# Fitting a minibinder to an acyl carrier protein

The binder covers a mostly helical surface of an acyl carrier protein from Prevotellaceae, where exposed hydrophobic side chains lie among serines and acidic residues.

Target sequence: MERKELTEKVKECIKSSLSDVKAVDELNDDTPLIAEDGETGLFDNSLCVLEVTSGLVTEFEVDPAIFKKESFKNVATLVDTIEEALGKK

Starting binder, 93 residues: HEEEEEEIDEEEFVEAAEAMVELKREIARNENGPEARILREILEDFKRNPPDEDDYEAFVERYEDELARIPPRVLRLLRELLLFFRRGERERR

Backbone model:
Amino acid sequence: MERKELTEKVKECIKSSLSDVKAVDELNDDTPLIAEDGETGLFDNSLCVLEVTSGLVTEFEVDPAIFKKESFKNVATLVDTIEEALGKK
Amino acid sequence: HEEEEEEIDEEEFVEAAEAMVELKREIARNENGPEARILREILEDFKRNPPDEDDYEAFVERYEDELARIPPRVLRLLRELLLFFRRGERERR
Repeated sequence: MERKELTEKVKECIKSSLSDVKAVDELNDDTPLIAEDGETGLFDNSLCVLEVTSGLVTEFEVDPAIFKKESFKNVATLVDTIEEALGKK
Repeated sequence: HEEEEEEIDEEEFVEAAEAMVELKREIARNENGPEARILREILEDFKRNPPDEDDYEAFVERYEDELARIPPRVLRLLRELLLFFRRGERERR
């Protein structure tokens, strides 16, 4: 799967997973997810993190253990984590 | 190395993510069945009223009859979610 296509699928999964939790604006590769200072990130509570992670695990059939704190820095780092799990070893 | 350890525990996060996936799978398995209706009602309640204010005993009492119809495997999944939400909310504050 091409990186560009994967990125768009991840963005769609985020929007779908949060559709009944919070409003999600346009997503960019550098959109912050979990902010270090607990401010301004899209995933600003545990429910957001859990809903999106479970959605990604379901969509891409990956092990939830692949997700680390660094994975949630922004959209690009989240895509990096999934890309590595799907095709690279 | 001065990181704050106020964030989500990775092991508890993985367990909660797996539990959420399995709960959603149980709901989809027979979406019109009584077990799926019960699980959907419980999950909707979690979204509106995070269980950290209601201790686990209050949750169990509120859903006592419904929980008796749910397989023990699914009950463990719900418990994992309750523990995760309680911990995350406490650390937030």

All structures are computed, and every binding change reflects how a model rates the variant's interface, not a measurement. Each candidate is made from, and compared with, the best design so far, called the parent.

## Candidate 1

Problem: Should p.Ile27Leu + p.Lys47Arg + p.Phe85Tyr go into affinity maturation?

Solution: Optional; predicted binding seems unaffected. In binder helix 2, Arg47 trades lysine's salt bridge with target Asp20 for one with Glu51, and lies against target Val21 and Leu47. Binder Tyr85 keeps target Leu47 but loses Leu50, while position 27 stays off the interface. Gains and losses may cancel. The parent stays.

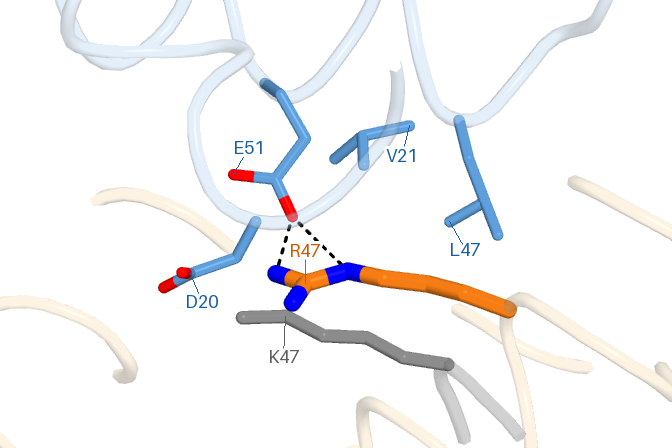
Binder p.Lys47Arg (old side chain gray, new orange) with target Asp20, Val21, Leu47 and Glu51 (blue). In every panel, a dashed line is a polar contact in that particular model; the description keeps to bonds found in a majority of the models.

## Candidate 2

Problem: Characterise the predicted outcome of p.Lys24Met + p.Phe85Arg + p.Arg92Gln.

Solution: Severely impaired binding is predicted, with no reliable placement on the target. Methionine cannot reproduce binder Lys24's salt bridge to target Glu51 or its hydrogen bond to Ser54. Arg85 brings charge where a ring covered target Leu47 and Leu50. Either could be costly; binder Arg92 had no lasting contact to lose.

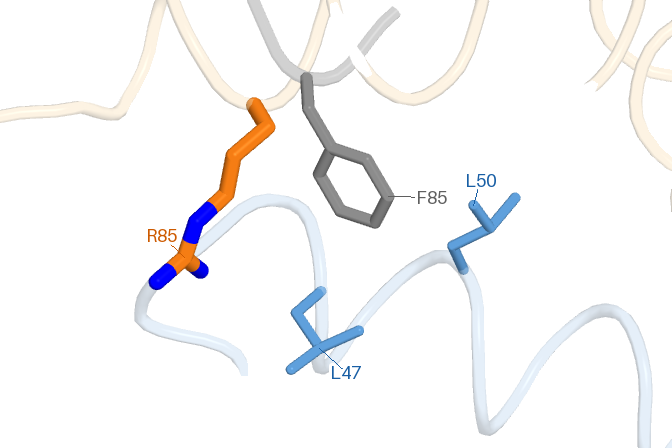
p.Phe85Arg, overlaid on the parent's pose, with target Leu47 and Leu50.

## Candidate 3

Problem: Is p.Glu3Ile + p.Phe13Trp + p.Phe84Ile expected to out-bind the parent?

Solution: No, it is predicted to fall short, and its docking is uncertain. In the parent, binder Phe13 rests on target Val49, Thr53 and Phe72, and binder Phe84 on Ser46 and Leu50. Tryptophan may crowd the first site and isoleucine cover the second poorly. Position 3 was free of the target.

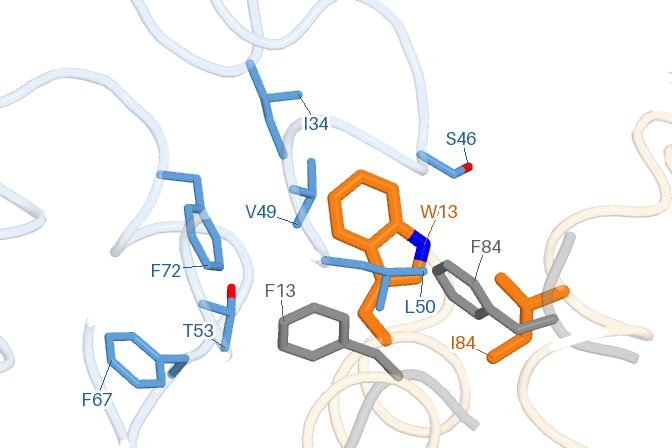
p.Phe13Trp and p.Phe84Ile with target Ser46, Val49, Leu50, Thr53 and Phe72.

## Candidate 4

Problem: Does p.Ala16Trp + p.Glu18Tyr + p.Phe84His make the modelled binder stickier?

Solution: No, far less sticky in the model, which cannot settle on a complex. Binder Ala16 and Phe84 both met target Leu50, so bulk at one and polarity at the other plausibly spoil that patch. Removing binder Glu18's charge near target Asp63 brings no rescue.

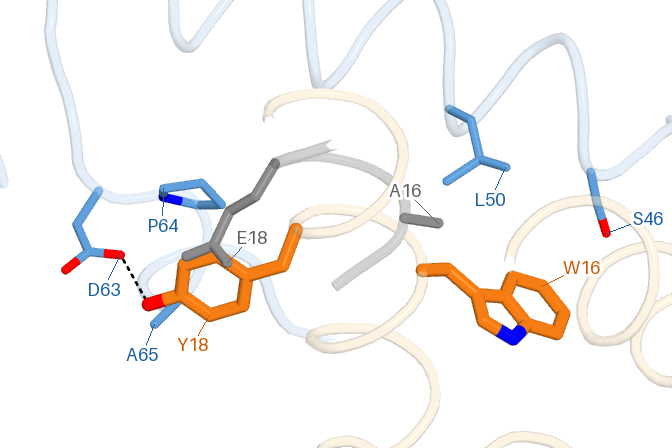
p.Glu18Tyr and p.Ala16Trp with target Leu50, Asp63 and Pro64.

## Candidate 5

Problem: Is the interaction likely to be reinforced by p.Phe13Met + p.Val14Ala + p.Leu81Asn?

Solution: No, it is predicted to be undermined, and no dependable binding geometry emerges. Binder position 13 loses its ring, position 14 shrinks beside target Pro64 and Ala65, and position 81 turns polar near target Leu50. Together these probably thin the hydrophobic contact.

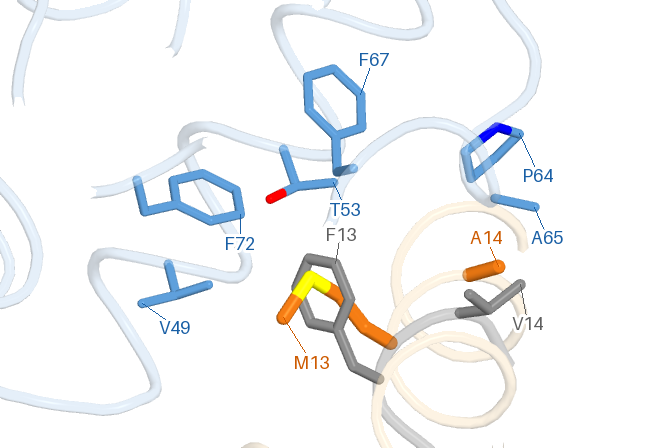
p.Phe13Met and p.Val14Ala with target Val49, Thr53, Pro64, Ala65 and Phe72.

## Candidate 6

Problem: Does p.Phe13Ile + p.Ala17Ile + p.Glu44Val merit affinity maturation?

Solution: It is optional, since predicted binding holds level. Binder Ile13 gives up the ring's contacts and only grazes target Leu50, but binder Ile17 settles against Thr53 and Pro64, which alanine merely brushed. Val44 removes a negative charge near target Asp20. These gains may offset the lost ring. The parent stays.

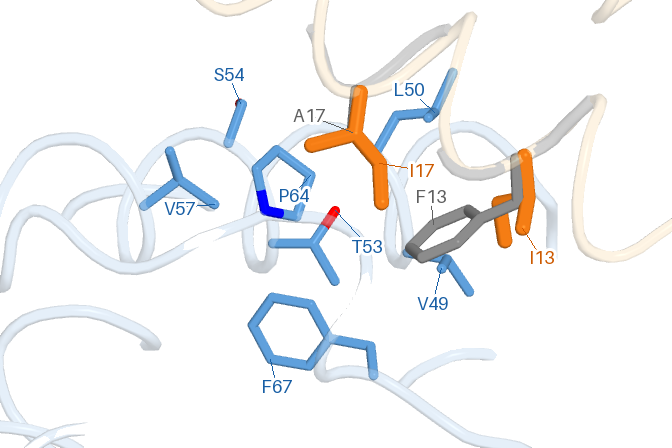
p.Ala17Ile and p.Phe13Ile with target Val49, Leu50, Thr53 and Pro64.

## Candidate 7

Problem: What binding outcome is predicted for p.Glu10His + p.Glu44Arg + p.Phe85Tyr?

Solution: Improved predicted binding, making this the new parent. In binder helix 1, Glu10 only skimmed target Lys68 and Lys69, whereas His10 hydrogen-bonds to the backbone of Ala65 and Phe67. Arg44 ends the like-charge pairing with target Asp20, and Tyr85 retains target Leu47. Histidine's new bonds are a plausible cause, though no mutation is tested alone.

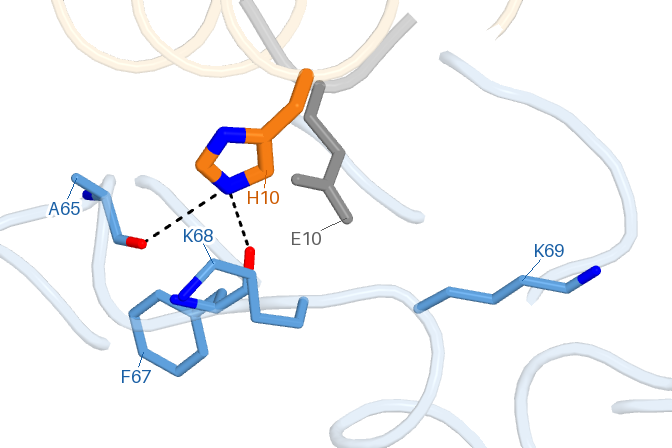
p.Glu10His with target Ala65, Phe67, Lys68 and Lys69.

## Candidate 8

Problem: Can p.Ala17Leu + p.Val21Ala + p.Phe84Leu beat the parent's predicted binding?

Solution: No, it falls far short in the prediction, without a trustworthy docked structure. Binder Val21 touched target Ser54 and Val57, which alanine may not reach. Position 84 loses its ring over target Leu50, and Leu17 may be the wrong shape for the space near target Thr53.

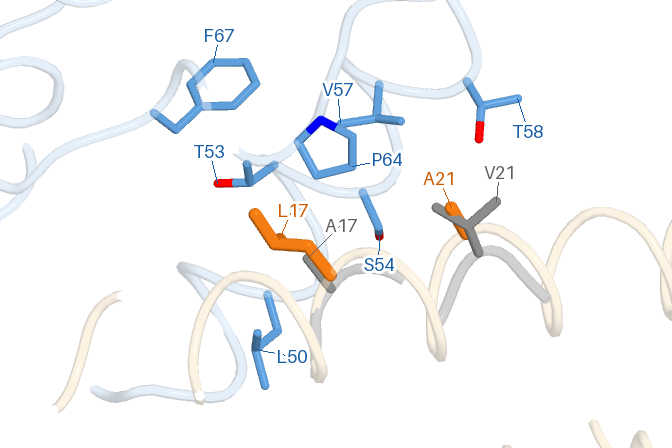
p.Ala17Leu and p.Val21Ala with target Thr53, Ser54, Val57 and Pro64.

## Candidate 9

Problem: Is p.Val14Leu + p.Ala17Val + p.Lys24Val expected to make the binder stickier?

Solution: No, it is predicted to be much less sticky, with its placement unresolved. As in candidate 2, binder position 24 loses the amine that engaged target Glu51 and Ser54, a likely cause. Enlarging binder positions 14 and 17 together could also crowd target Pro64.

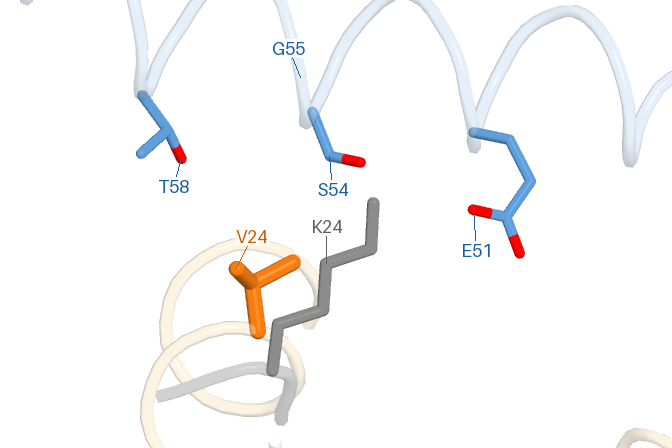
p.Lys24Val, overlaid on the parent's pose, with target Glu51 and Ser54.

## Candidate 10

Problem: Is p.Ala17Val + p.Gly88Ala likely to reinforce the interaction?

Solution: Yes, reinforcement is predicted, and this becomes the parent. Binder Val17 fits against target Thr53, Ser54 and Pro64, so it probably does not explain candidate 9 by itself. Ala88, like glycine, only brushes target Ser46, but may steady binder helix 4, where Glu89 now hydrogen-bonds to that serine.

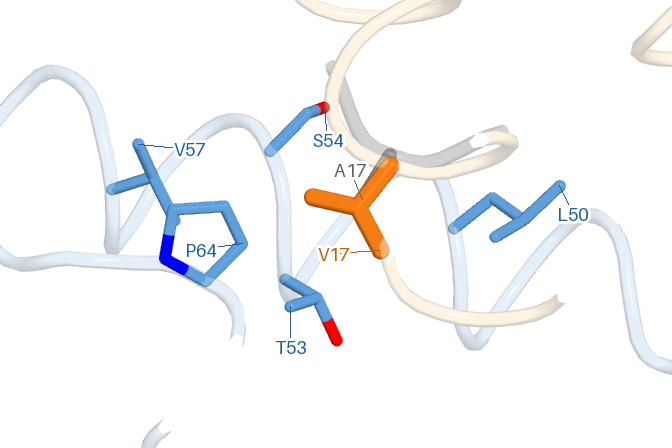
p.Ala17Val with target Thr53, Ser54 and Pro64.

## Candidate 11

Problem: Should affinity maturation take up p.Glu18Leu + p.Ala88Ser?

Solution: Optional; the model suggests little change in binding. Binder Leu18 touches target Pro64 just as glutamate did. Ser88 adds a hydrogen bond to target Ser46, but binder Met20 slips off Leu50 and binder Arg92 loses a bond to the Gly38 backbone. The parent is kept.

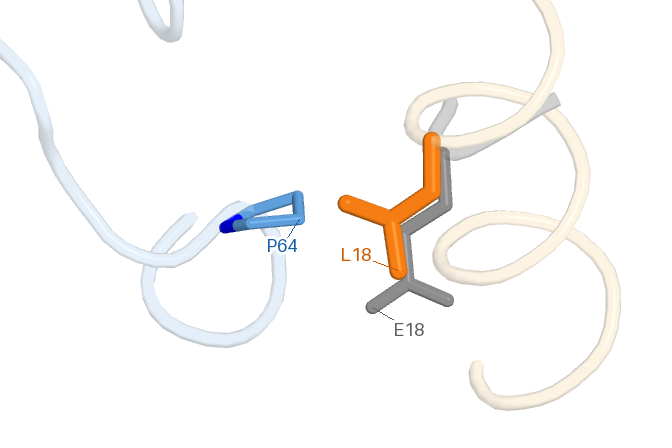
p.Glu18Leu with target Pro64.

## Candidate 12

Problem: Characterise the modelled effect of p.Glu5Asp + p.Val14Phe.

Solution: Predicted binding is impaired. Binder position 5 stays clear of the target, and Phe14 meets target Pro64 and Ala65 as valine did. However, binder Glu18 loses Pro64 and Lys24 loses a bond to the target Glu51 backbone, suggesting that the ring nudges helix 1 out of place.

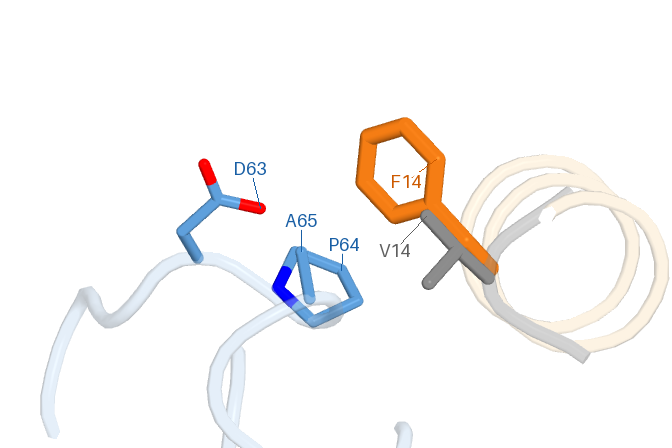
p.Val14Phe with target Asp63, Pro64 and Ala65.

## Candidate 13

Problem: Can p.Glu5Gly + p.Val17Ala + p.Lys47Arg out-bind the parent in the model?

Solution: No, the prediction is a tie, so the parent remains. Binder Ala17 loosens the fit with target Thr53, Ser54 and Pro64. Arg47 keeps the salt bridge to target Glu51 but only leans on Asp20, which lysine also bridged. Gly5 makes no contact. Either valine matters modestly or another change compensates.

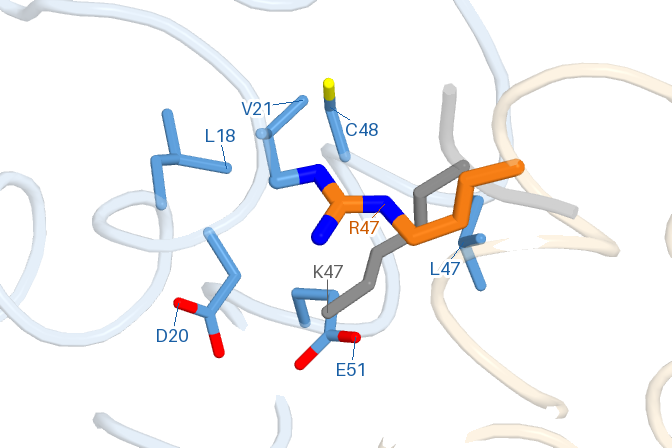
p.Lys47Arg with target Asp20, Val21, Leu47 and Glu51.

## Candidate 14

Problem: Does p.Phe13Val + p.Phe46Leu + p.Glu89Asp increase predicted stickiness?

Solution: No, the modelled binder is less sticky. All three side chains shrink. Binder Val13 barely reaches target Val49 and abandons Leu50, Thr53 and Phe72. Binder Leu46 draws back from target Leu47, and Asp89 loses target Asn45 and Ser46. Lost reach probably explains the decline.

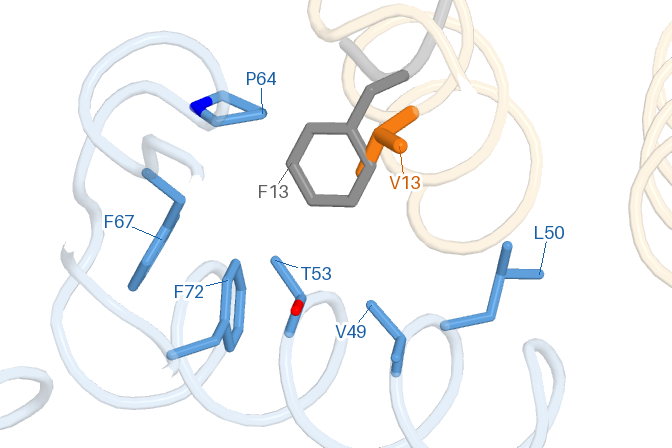
p.Phe13Val with target Val49, Leu50, Thr53 and Phe72.

## Candidate 15

Problem: Is the interaction likely to be strengthened by p.His10Ala + p.Ala16Val?

Solution: No, it is predicted to weaken. Binder Ala10 cannot make histidine's hydrogen bonds to the backbone of target Ala65 and Phe67, and binder Phe13 loses Phe72. Val16 still touches target Leu50. This supports a role for His10, although extra bulk at position 16 may contribute.

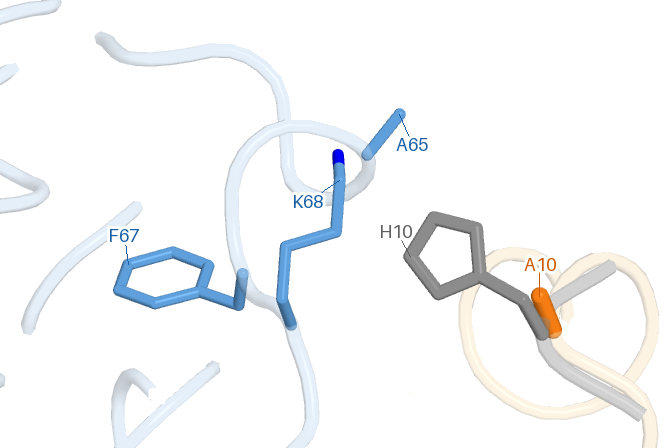
p.His10Ala with target Ala65, Phe67 and Lys68.

## Candidate 16

Problem: Should p.Met20Leu + p.Lys47Arg + p.Glu53Pro enter affinity maturation?

Solution: Yes; it seems to boost predicted binding and becomes the parent. Binder Leu20 keeps methionine's contacts with target Leu50, Glu51 and Ser54. Arg47 bridges to target Glu51, while neighbouring binder Arg48 takes over the bridge to Asp20. Pro53, off the interface, may stiffen a binder loop. Arg47 also appears in two ties, so it cannot take sole credit.

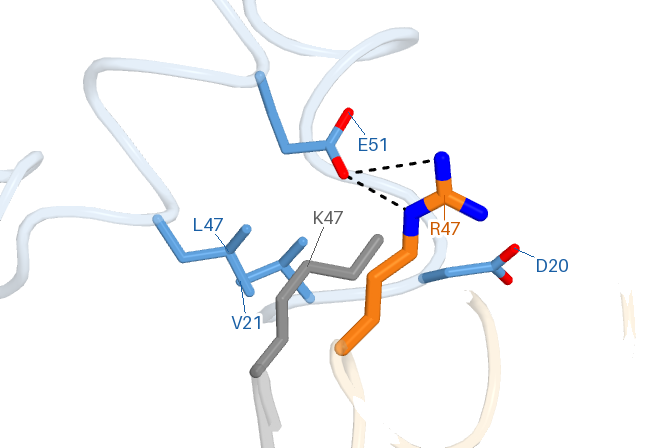
p.Lys47Arg with target Asp20, Val21, Leu47 and Glu51.

## Candidate 17

Problem: Characterise the computed outcome of p.Asp9Thr + p.Leu81Ile + p.Phe84Tyr.

Solution: Predicted binding improves, and the mutations are kept. Binder Tyr84 preserves an aromatic ring on target Leu50, Ile81 skims that residue as leucine did, and position 9 stays off the target. These unchanged contacts do not explain the gain.

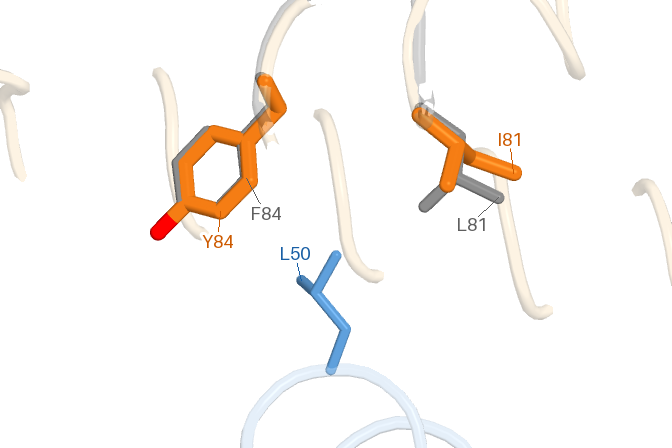
p.Phe84Tyr and p.Leu81Ile with target Leu50.

## What this target wants

Candidate 17 is the best design, carrying the mutations of candidates 7, 10, 16 and 17. It has a confidently modelled interface and far better predicted binding than the start.

Final binder: HEEEEEEITHEEFVEAVEALVELKREIARNENGPEARILREILRDFRRNPPDPDDYEAFVERYEDELARIPPRVLRLLREILLYYRRAERERR

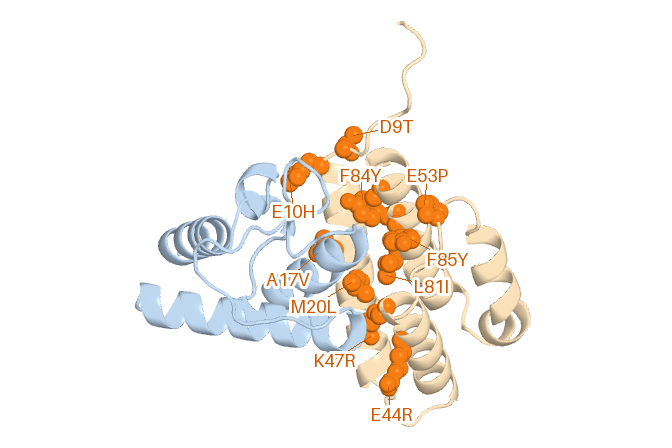
The final complex, with the target pale blue, the binder pale orange and side chains changed from the start as orange spheres.

The predictions favor a hydrophobic centre with carefully sized side chains. Binder Phe13 covers target Val49, Leu50, Thr53 and Phe72. Valines at binder positions 14, 17 and 21, with Leu20, follow the surface from target Ser54 to Pro64. Aromatic rings at binder positions 46, 84 and 85 cover target Leu47 and Leu50.

At the rim, they favor polar partners: binder His10 for the target backbone at Ala65 and Phe67, Lys24 and Arg47 for target Glu51, Arg48 for target Asp20, and Glu89 for target Ser46.

Most mutations come in groups, so single-position rules remain inferences. With that caution, the predictions argue against replacing binder Lys24 with a hydrophobic residue, resizing Val14, enlarging Ala16, or swapping position 84 to an aliphatic residue or histidine. Phe13 is also best kept: its only tolerated replacement comes alongside a larger side chain at position 17.